Changing a nanobody against a phage-derived Gp49-like protein

The surface that this nanobody covers on its target, a phage-derived Gp49-like protein from Bacteroidales, takes in one side of a helix, a short stretch of strand and nearby loops. It mixes hydrophobic side chains with charged and polar ones. All structures and binding effects here come from computation, and the predictions may be mistaken.

Target sequence: MCYICTMEKEIRETYHSEEYDKYYNCLDEKIKAKYDYVESIIKTQYVVNKKFVKILEGTEFYEARVSVGTNEYRTIIFAIDARSFMESKRVIFLNSFLKKDTKQYKGEIEIARHIMNKYIVEDNDND

Starting nanobody: DVQLQASGGGSVQAGGSLRLSCVASQNVDDFLTTGWYRQVPGSQRERVALINNGFPYYAGSVEGRFTISRDNAKNSIYLQMNNLKPEDSAVYYCRARDRDAYWGQGTQVTVSS

Predicted starting complex, target first:
């Protein structure tokens, strides 16, 4: 066991919707590896370069961005516990898709909102 | 020290409407989330509607019938409940949260068939 191997300190906890996991589990291993890399960036970097995470203007969401060859994959994500992604410590991955054109975003954002309604309903606070 | 004062409950026939109000002791924009929960005796409180960072979210059972809103000038959160059903009968609580959660007292809603 490597005692001195530095693991990057995780500053964000990530959660996955069932819809995200279904999509992710169907990806081939090369694409999964890049998804995992971007997720590790989200978990460890306070300031995340916009090539990895970008705000979806006019919405409550951000997108995680994965490029594999000429293919551009997008995952809609939500900062659960803060007004901004940078300040968040808890992020949920909602739905993911291969970007073909910008017309897809309206539909994918609607899907993400549906998932958020389901997820938030299932989060029972007993405080 | 946050205080929330809920009101507007009552009895209505199925198909009717009610509007719940919750007045906070401070600006409601100060909270990350504000919303309404309900509880039937013997069950856990369940989320009905909430505003998170300015965006509204609804339980599936009330979507399309209930509307949550805020009036920052009045430090108030509202729940407009339309097309009420007997299943909506419960004690309704308002809630505001930043790091800590604050609850209002319950207001009873009773819907008769």

Residues are numbered sequentially along each chain, without an antibody numbering scheme. At the outset, the binder's CDR1 loop lies along target residues Asp81 to Arg83, CDR2 spans the surface from Glu60 to Ile120, and CDR3 reaches Asp125. Every step changes the binder and is compared with the reference, the best design so far.

1. The changes are aspartate 29 to glutamate and phenylalanine 31 to tyrosine in CDR1, and asparagine 53 to serine in CDR2. All three original residues hydrogen-bond with target Arg83, the first two through their backbones. The trio is predicted to destabilize the complex, and the model cannot place the variant reliably. Disturbing several partners of one arginine may be too much at once.

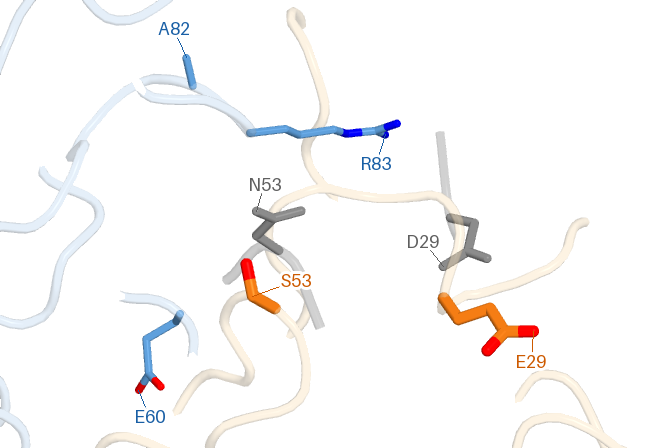
Asparagine 53 to serine and aspartate 29 to glutamate near target Glu60, Ala82 and Arg83, with old side chains in gray, new ones in orange and target residues in blue. Each close-up shows one of several predicted models, with close polar atoms joined by dashes; the description keeps to bonds found in a majority of the models.

2. Next come asparagine 52 to arginine, phenylalanine 55 to leucine and arginine 97 to glutamine. Asn52 rests against target Phe78, Phe55 covers target Thr59 and Glu60, and Arg97 in CDR3 forms a salt bridge with target Asp125. Strong destabilization is predicted, with no dependable binding arrangement. A charge beside Phe78, a lost ring and a lost salt bridge are all plausible costs.

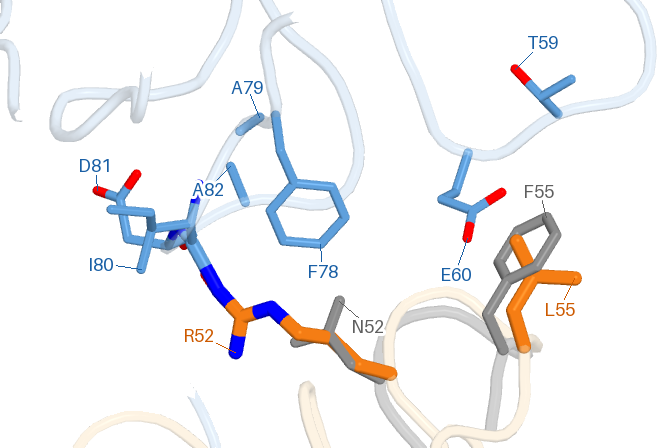
Asparagine 52 to arginine and phenylalanine 55 to leucine, with target Thr59, Glu60 and Phe78 to Ala82.

3. Within CDR2, this step changes leucine 50 to phenylalanine, phenylalanine 55 to glutamate and tyrosine 58 to glycine. Leu50 touches target Ile120, Phe55 lies over target Thr59 and Glu60, and the Tyr58 backbone hydrogen-bonds to target Asn117. These changes are predicted to destabilize the complex greatly, leaving its geometry uncertain. The new glutamate may repel Glu60, and glycine may loosen the loop.

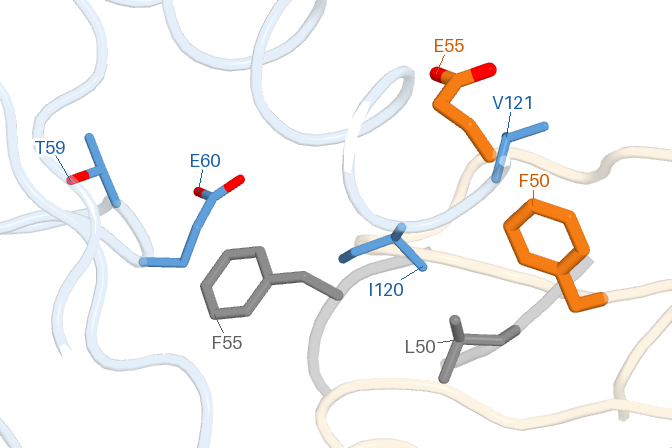
Leucine 50 to phenylalanine and phenylalanine 55 to glutamate, with target Thr59, Glu60, Ile120 and Val121.

4. This step combines aspartate 30 to threonine, phenylalanine 55 to tyrosine and tyrosine 58 to histidine. Asp30 only grazes target Arg83, Phe55 covers target Thr59 and Glu60, and Tyr58 makes its backbone bond to target Asn117. The combination is predicted to stabilize the complex greatly and becomes the reference. Tyr55 keeps the ring's contacts and adds a hydrogen bond to the Thr59 backbone, while Thr30 and His58 behave like their predecessors. The backbone of binder Gly60 gains a bond to target Glu122, and binder Arg97 loses its bridge to Asp125. The new hydroxyl on Tyr55 may help, but its share cannot be isolated.

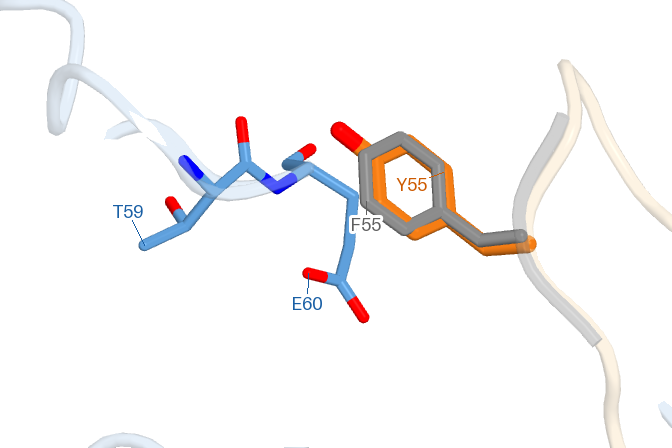
Phenylalanine 55 to tyrosine beside target Thr59 and Glu60.

5. Three CDR2 changes follow: tyrosine 55 to histidine, histidine 58 to serine and alanine 59 to asparagine. Tyr55 contacts target Thr59 and Glu60, His58 bonds to target Asn117 through its backbone, and Ala59 brushes target Val121 and Glu122. The prediction is a much less stable complex, with no trustworthy placement. Histidine's smaller ring may cover the Glu60 loop less well than tyrosine's.

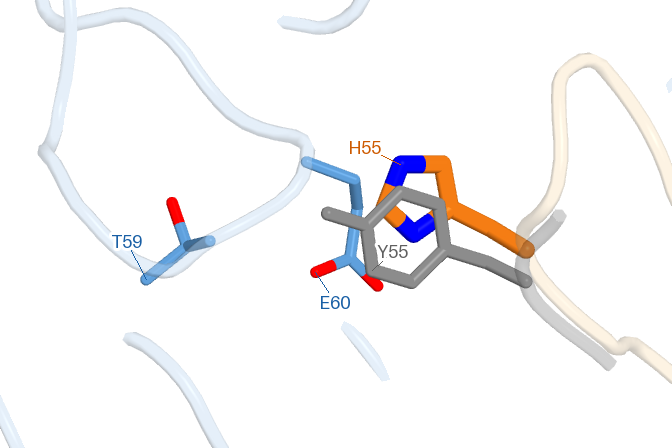
Tyrosine 55 to histidine beside target Thr59 and Glu60.

6. Here the changes are aspartate 29 to asparagine, phenylalanine 31 to leucine and leucine 50 to glycine. Asp29 and Phe31 make backbone bonds to target Arg83, and Leu50 meets target Ile120. Together they are predicted to destabilize the complex severely, and no clear arrangement emerges. Glycine removes a hydrophobic contact, while losing the charge at position 29 may weaken attraction to the arginine.

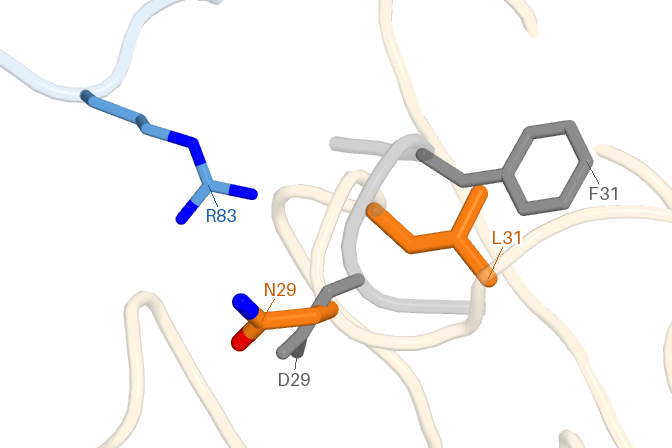
Aspartate 29 to asparagine and phenylalanine 31 to leucine near target Arg83.

7. This step tries histidine 58 to tyrosine, arginine 97 to lysine and arginine 99 to aspartate. His58 bonds to target Asn117, Arg97 now pairs with target Asp127, and Arg99 has no lasting contact. A large loss of stability is predicted. Tyr58 keeps the backbone bond, but neither new CDR3 residue holds on to the target. Binder Asn52 loses its contacts with target Phe78 and Ile80, and binder Gly60 its bond to target Glu122, suggesting that the whole interface sits less snugly.

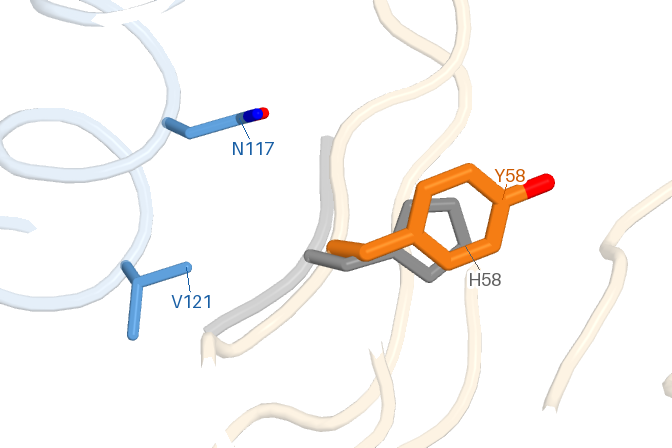
Histidine 58 to tyrosine near target Asn117 and Val121.

8. The changes are asparagine 52 to tyrosine, asparagine 53 to serine and alanine 101 to serine. Asn52 touches target Phe78 and Ile120 and bonds to the target's Ile80 backbone, Asn53 bonds to target Arg83, and Ala101 in CDR3 has no steady partner. This set is predicted to stabilize the complex and is carried forward. Tyr52 keeps the old contacts and adds target Met116, Ser53 trades Arg83 for Phe78, and Ser101 stays free. Binder Tyr55 and Tyr57 now reach target Arg113. Framework Arg47 gains a bond to target Asn117 but loses some hold on Ile120 and Val121, and binder Phe31 loses its bond to Arg83. Tyrosine probably suits position 52 because its ring fills a hydrophobic patch while still allowing a hydrogen bond. Ser53 also appears in step 1, so its effect may depend on the accompanying changes.

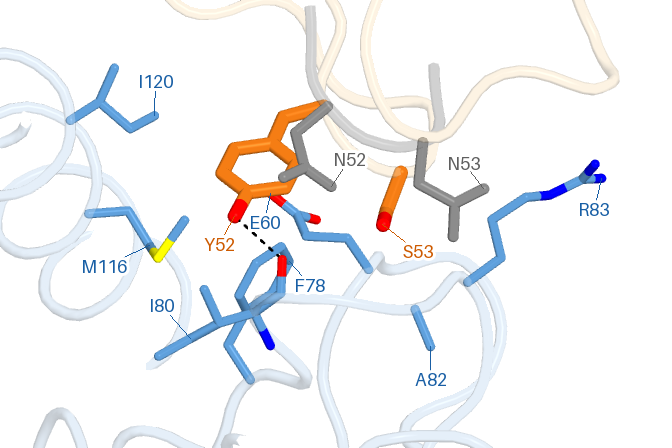
Asparagine 52 to tyrosine and asparagine 53 to serine, with target Phe78, Ile80, Arg83, Met116 and Ile120.

9. Now come tyrosine 52 to phenylalanine, tyrosine 57 to arginine and serine 101 to aspartate. Tyr52 occupies the patch around target Phe78, and Ser101 is free. Tyr57 bonds to target Glu60 and lies along the target helix at Arg113, Met116, Asn117 and Ile120. The complex is predicted to be strongly destabilized, and the binder's position is unresolved. Two hydroxyls disappear, and Arg57 would put a positive charge near Arg113; either could contribute.

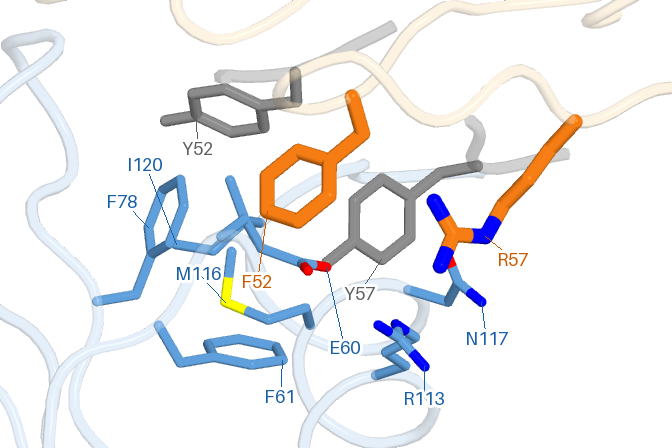
Tyrosine 52 to phenylalanine and tyrosine 57 to arginine, with target Glu60, Phe78, Arg113, Met116 and Ile120.

10. This step makes the changes phenylalanine 31 to tyrosine, threonine 33 to serine and arginine 95 to tyrosine. Phe31 just brushes target Arg83, Thr33 has no steady contact, and Arg95 in CDR3 forms salt bridges with target Asp125 and Asp127. The variant is predicted to stabilize the complex, so it becomes the reference. Tyr31 restores the backbone bond to Arg83, although binder Leu32 stops touching that residue. Neither Ser33 nor Tyr95 engages the target consistently. The lost salt bridges may be worth little, since they involve the target's probably mobile tail, but the contacts do not fully explain the gain.

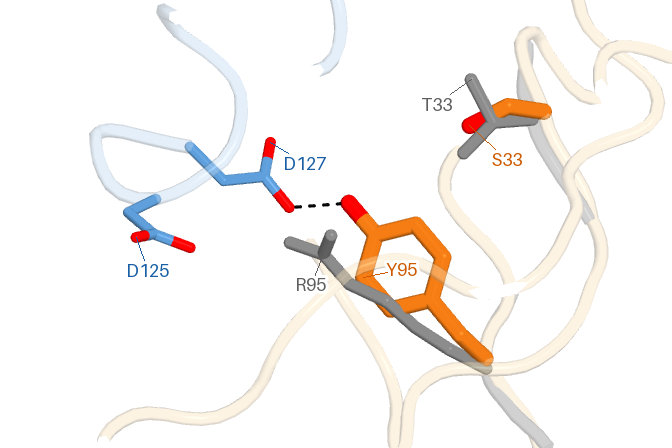
Arginine 95 to tyrosine and threonine 33 to serine, with target Asp125 and Asp127.

11. The next set is threonine 30 to aspartate, serine 53 to arginine and tyrosine 95 to arginine. Thr30 grazes target Arg83, Ser53 touches target Phe78, and Tyr95 has no regular partner. It is predicted to destabilize the complex substantially. Arg53 bonds to the target backbone at Glu60, Ala79, Ala82 and Arg83, while Asp30 and Arg95 make only glancing contacts, and binder Tyr31 loses its bond to Arg83. Extra hydrogen bonds need not pay: confining a long, charged side chain beside another arginine may cost more than they return.

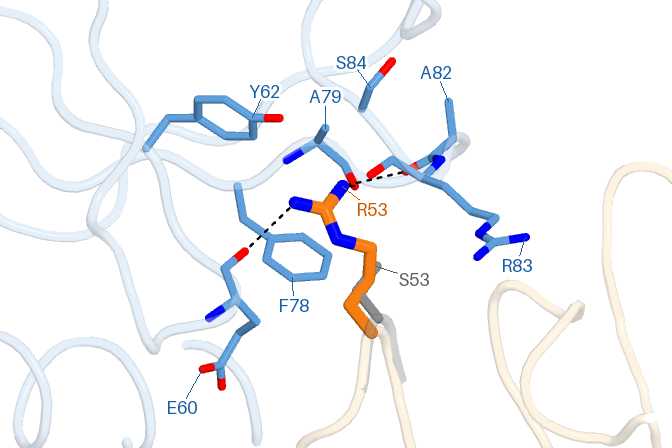
Serine 53 to arginine among target Glu60, Phe78, Ala79, Ala82 and Arg83.

12. This step joins leucine 32 to valine, tyrosine 52 to arginine and tyrosine 57 to tryptophan. Leu32 rests on target Asp81 and Ala82, Tyr52 covers the target's hydrophobic patch, and Tyr57 links target Glu60 with the helix. Marked destabilization is predicted, and the binder shifts. Val32 additionally reaches target Phe78 and Ile80. Arg52 pairs with target Glu122 but lets go of Ile80 and Ile120, and Trp57 contacts only target Asn117. Binder Tyr31, Arg47 and Ser53 also lose contacts. The bonds gained in the shifted position apparently cannot replace the fit of the two tyrosines.

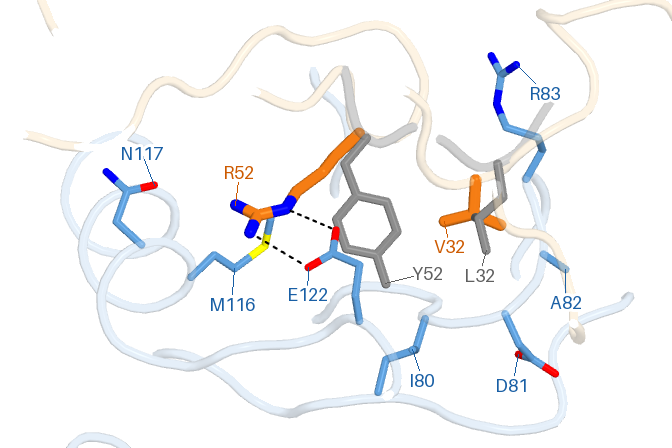
Tyrosine 52 to arginine and leucine 32 to valine, with target Ile80 to Arg83, Met116 and Glu122.

13. Here the changes are threonine 30 to valine, leucine 32 to valine and tyrosine 95 to arginine. Thr30 lightly touches target Arg83, Leu32 meets target Asp81 and Ala82, and Tyr95 has no steady contact. The result is predicted to destabilize the complex. Val30 still only grazes Arg83, Val32 adds a contact with it, and Arg95 pairs with target Asp127. Binder Arg97 and Arg99 gain bonds to target Ile80 and Asp81, respectively. As in steps 11 and 12, binder Tyr31 loses its bond to Arg83, which may matter more than these additions.

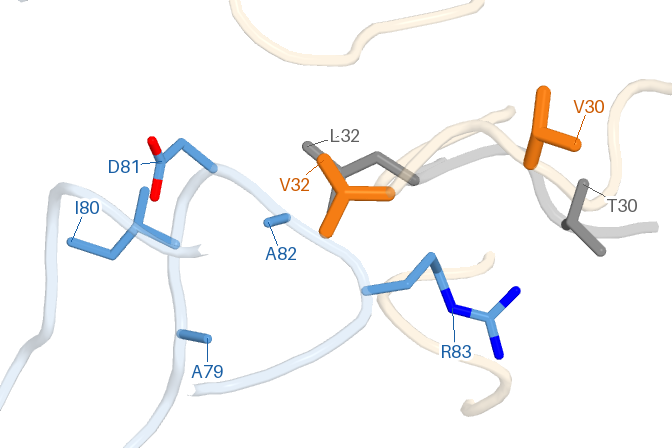
Leucine 32 to valine and threonine 30 to valine beside target Ala79 to Arg83.

14. This step changes tyrosine 31 to phenylalanine, tyrosine 55 to asparagine and tyrosine 57 to tryptophan. The Tyr31 backbone bonds to target Arg83, Tyr55 now lies against target Glu60 and Arg113, and Tyr57 links Glu60 with the helix. The changes are predicted to destabilize the complex sharply, and the model settles on no reliable structure. Asparagine offers little surface, and tryptophan probably cannot reproduce tyrosine's bond to Glu60.

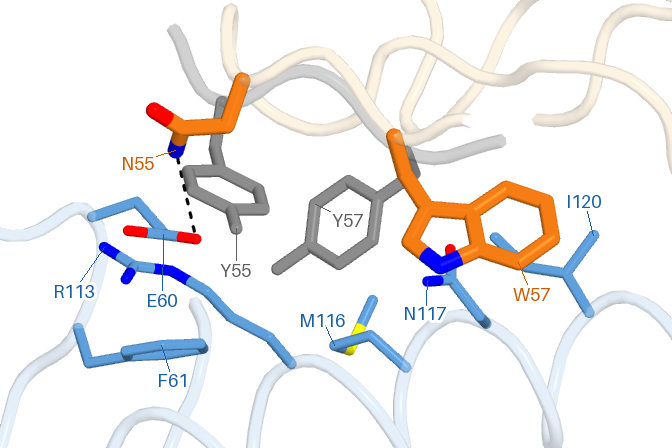
Tyrosine 57 to tryptophan and tyrosine 55 to asparagine, with target Glu60, Arg113, Met116 and Ile120.

15. The changes are threonine 30 to aspartate, tyrosine 55 to phenylalanine and histidine 58 to tyrosine. The reference residues respectively graze target Arg83, lie against target Glu60 and Arg113, and bond to target Asn117. The complex is predicted to be far less stable. The replacements keep the same contacts, so these do not explain the loss. Because this reverses step 4, it supports the value of that trio without singling out a member.

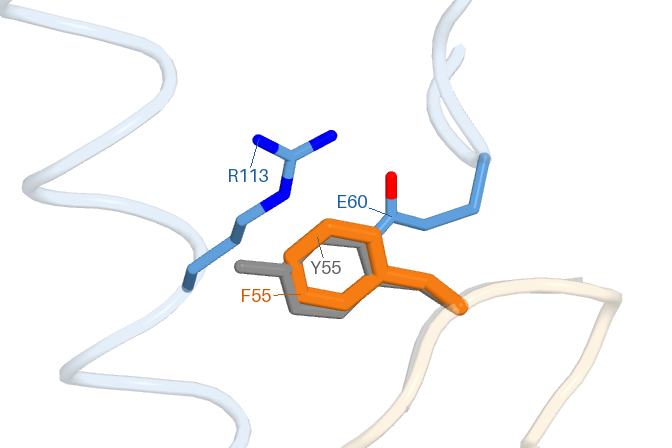
Tyrosine 55 to phenylalanine beside target Glu60 and Arg113.

16. This step combines tyrosine 55 to glutamine, tyrosine 57 to glutamine and tyrosine 95 to histidine. Tyr55 and Tyr57 both contact target Glu60 and Arg113, Tyr57 also touches target Met116 and Ile120, and Tyr95 has no steady partner. Heavy destabilization is predicted, with no credible placement of the binder. Glutamine can form hydrogen bonds, but probably cannot replace the broad, flat rings.

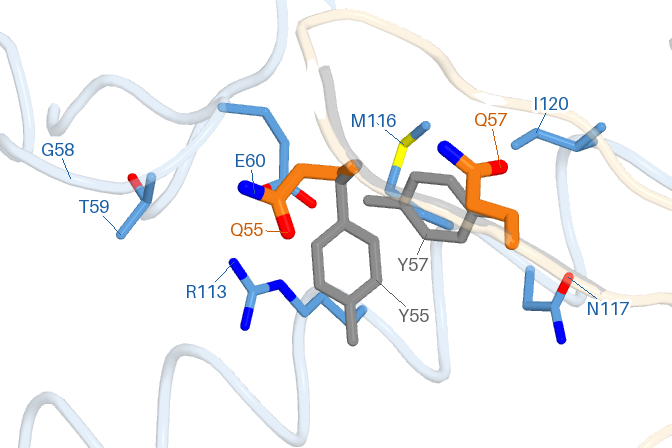
Tyrosine 57 to glutamine and tyrosine 55 to glutamine, laid onto the earlier design's pose, with target Glu60, Arg113, Met116 and Ile120.

The best design is the one from step 10, which also carries the changes of steps 4 and 8. It is predicted to form a far more stable complex than the starting nanobody, and its interface is modelled with confidence.

Final nanobody: DVQLQASGGGSVQAGGSLRLSCVASQNVDTYLSTGWYRQVPGSQRERVALIYSGYPYHAGSVEGRFTISRDNAKNSIYLQMNNLKPEDSAVYYCYARDRDSYWGQGTQVTVSS

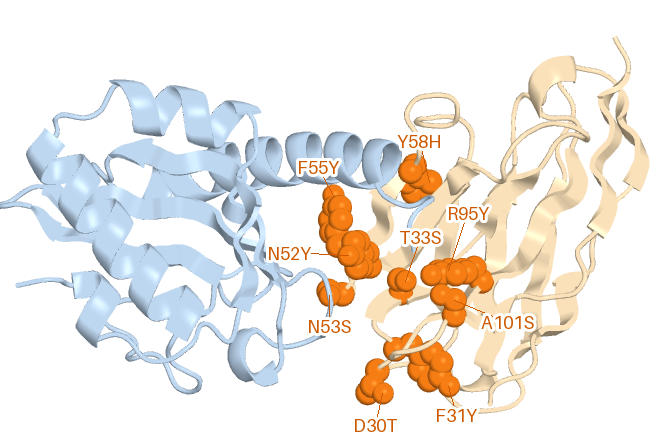
The whole final complex, with the target in pale blue, the binder in pale orange and side chains that differ from the start as orange spheres.

What the predictions favor against this target is an interface centered on CDR2 tyrosines, though every change here is tested in company. Binder Tyr52 covers target Phe78, Met116 and Ile120 and bonds to the Ile80 backbone, with a small serine beside it at 53. Binder Tyr55 and Tyr57 lie against target Glu60 and Arg113, and Tyr57 also bonds to Glu60 and reaches the hydrophobic patch. Binder Arg47 and the backbone of His58 hold target Asn117. In CDR1, the favored designs keep Leu32 against target Asp81 and Ala82, and the best has Thr30, with the backbones of Asp29 and Tyr31 bonded to target Arg83.

The predictions argue against arginine at binder positions 52, 53 and 57, against replacing the CDR2 tyrosines even with other aromatic residues, and against giving up Leu50 or His58. Salt bridges to the target's acidic tail appear dispensable, and additional polar contacts seem a poor trade when they disturb the aromatic core or the backbone bonds to Arg83.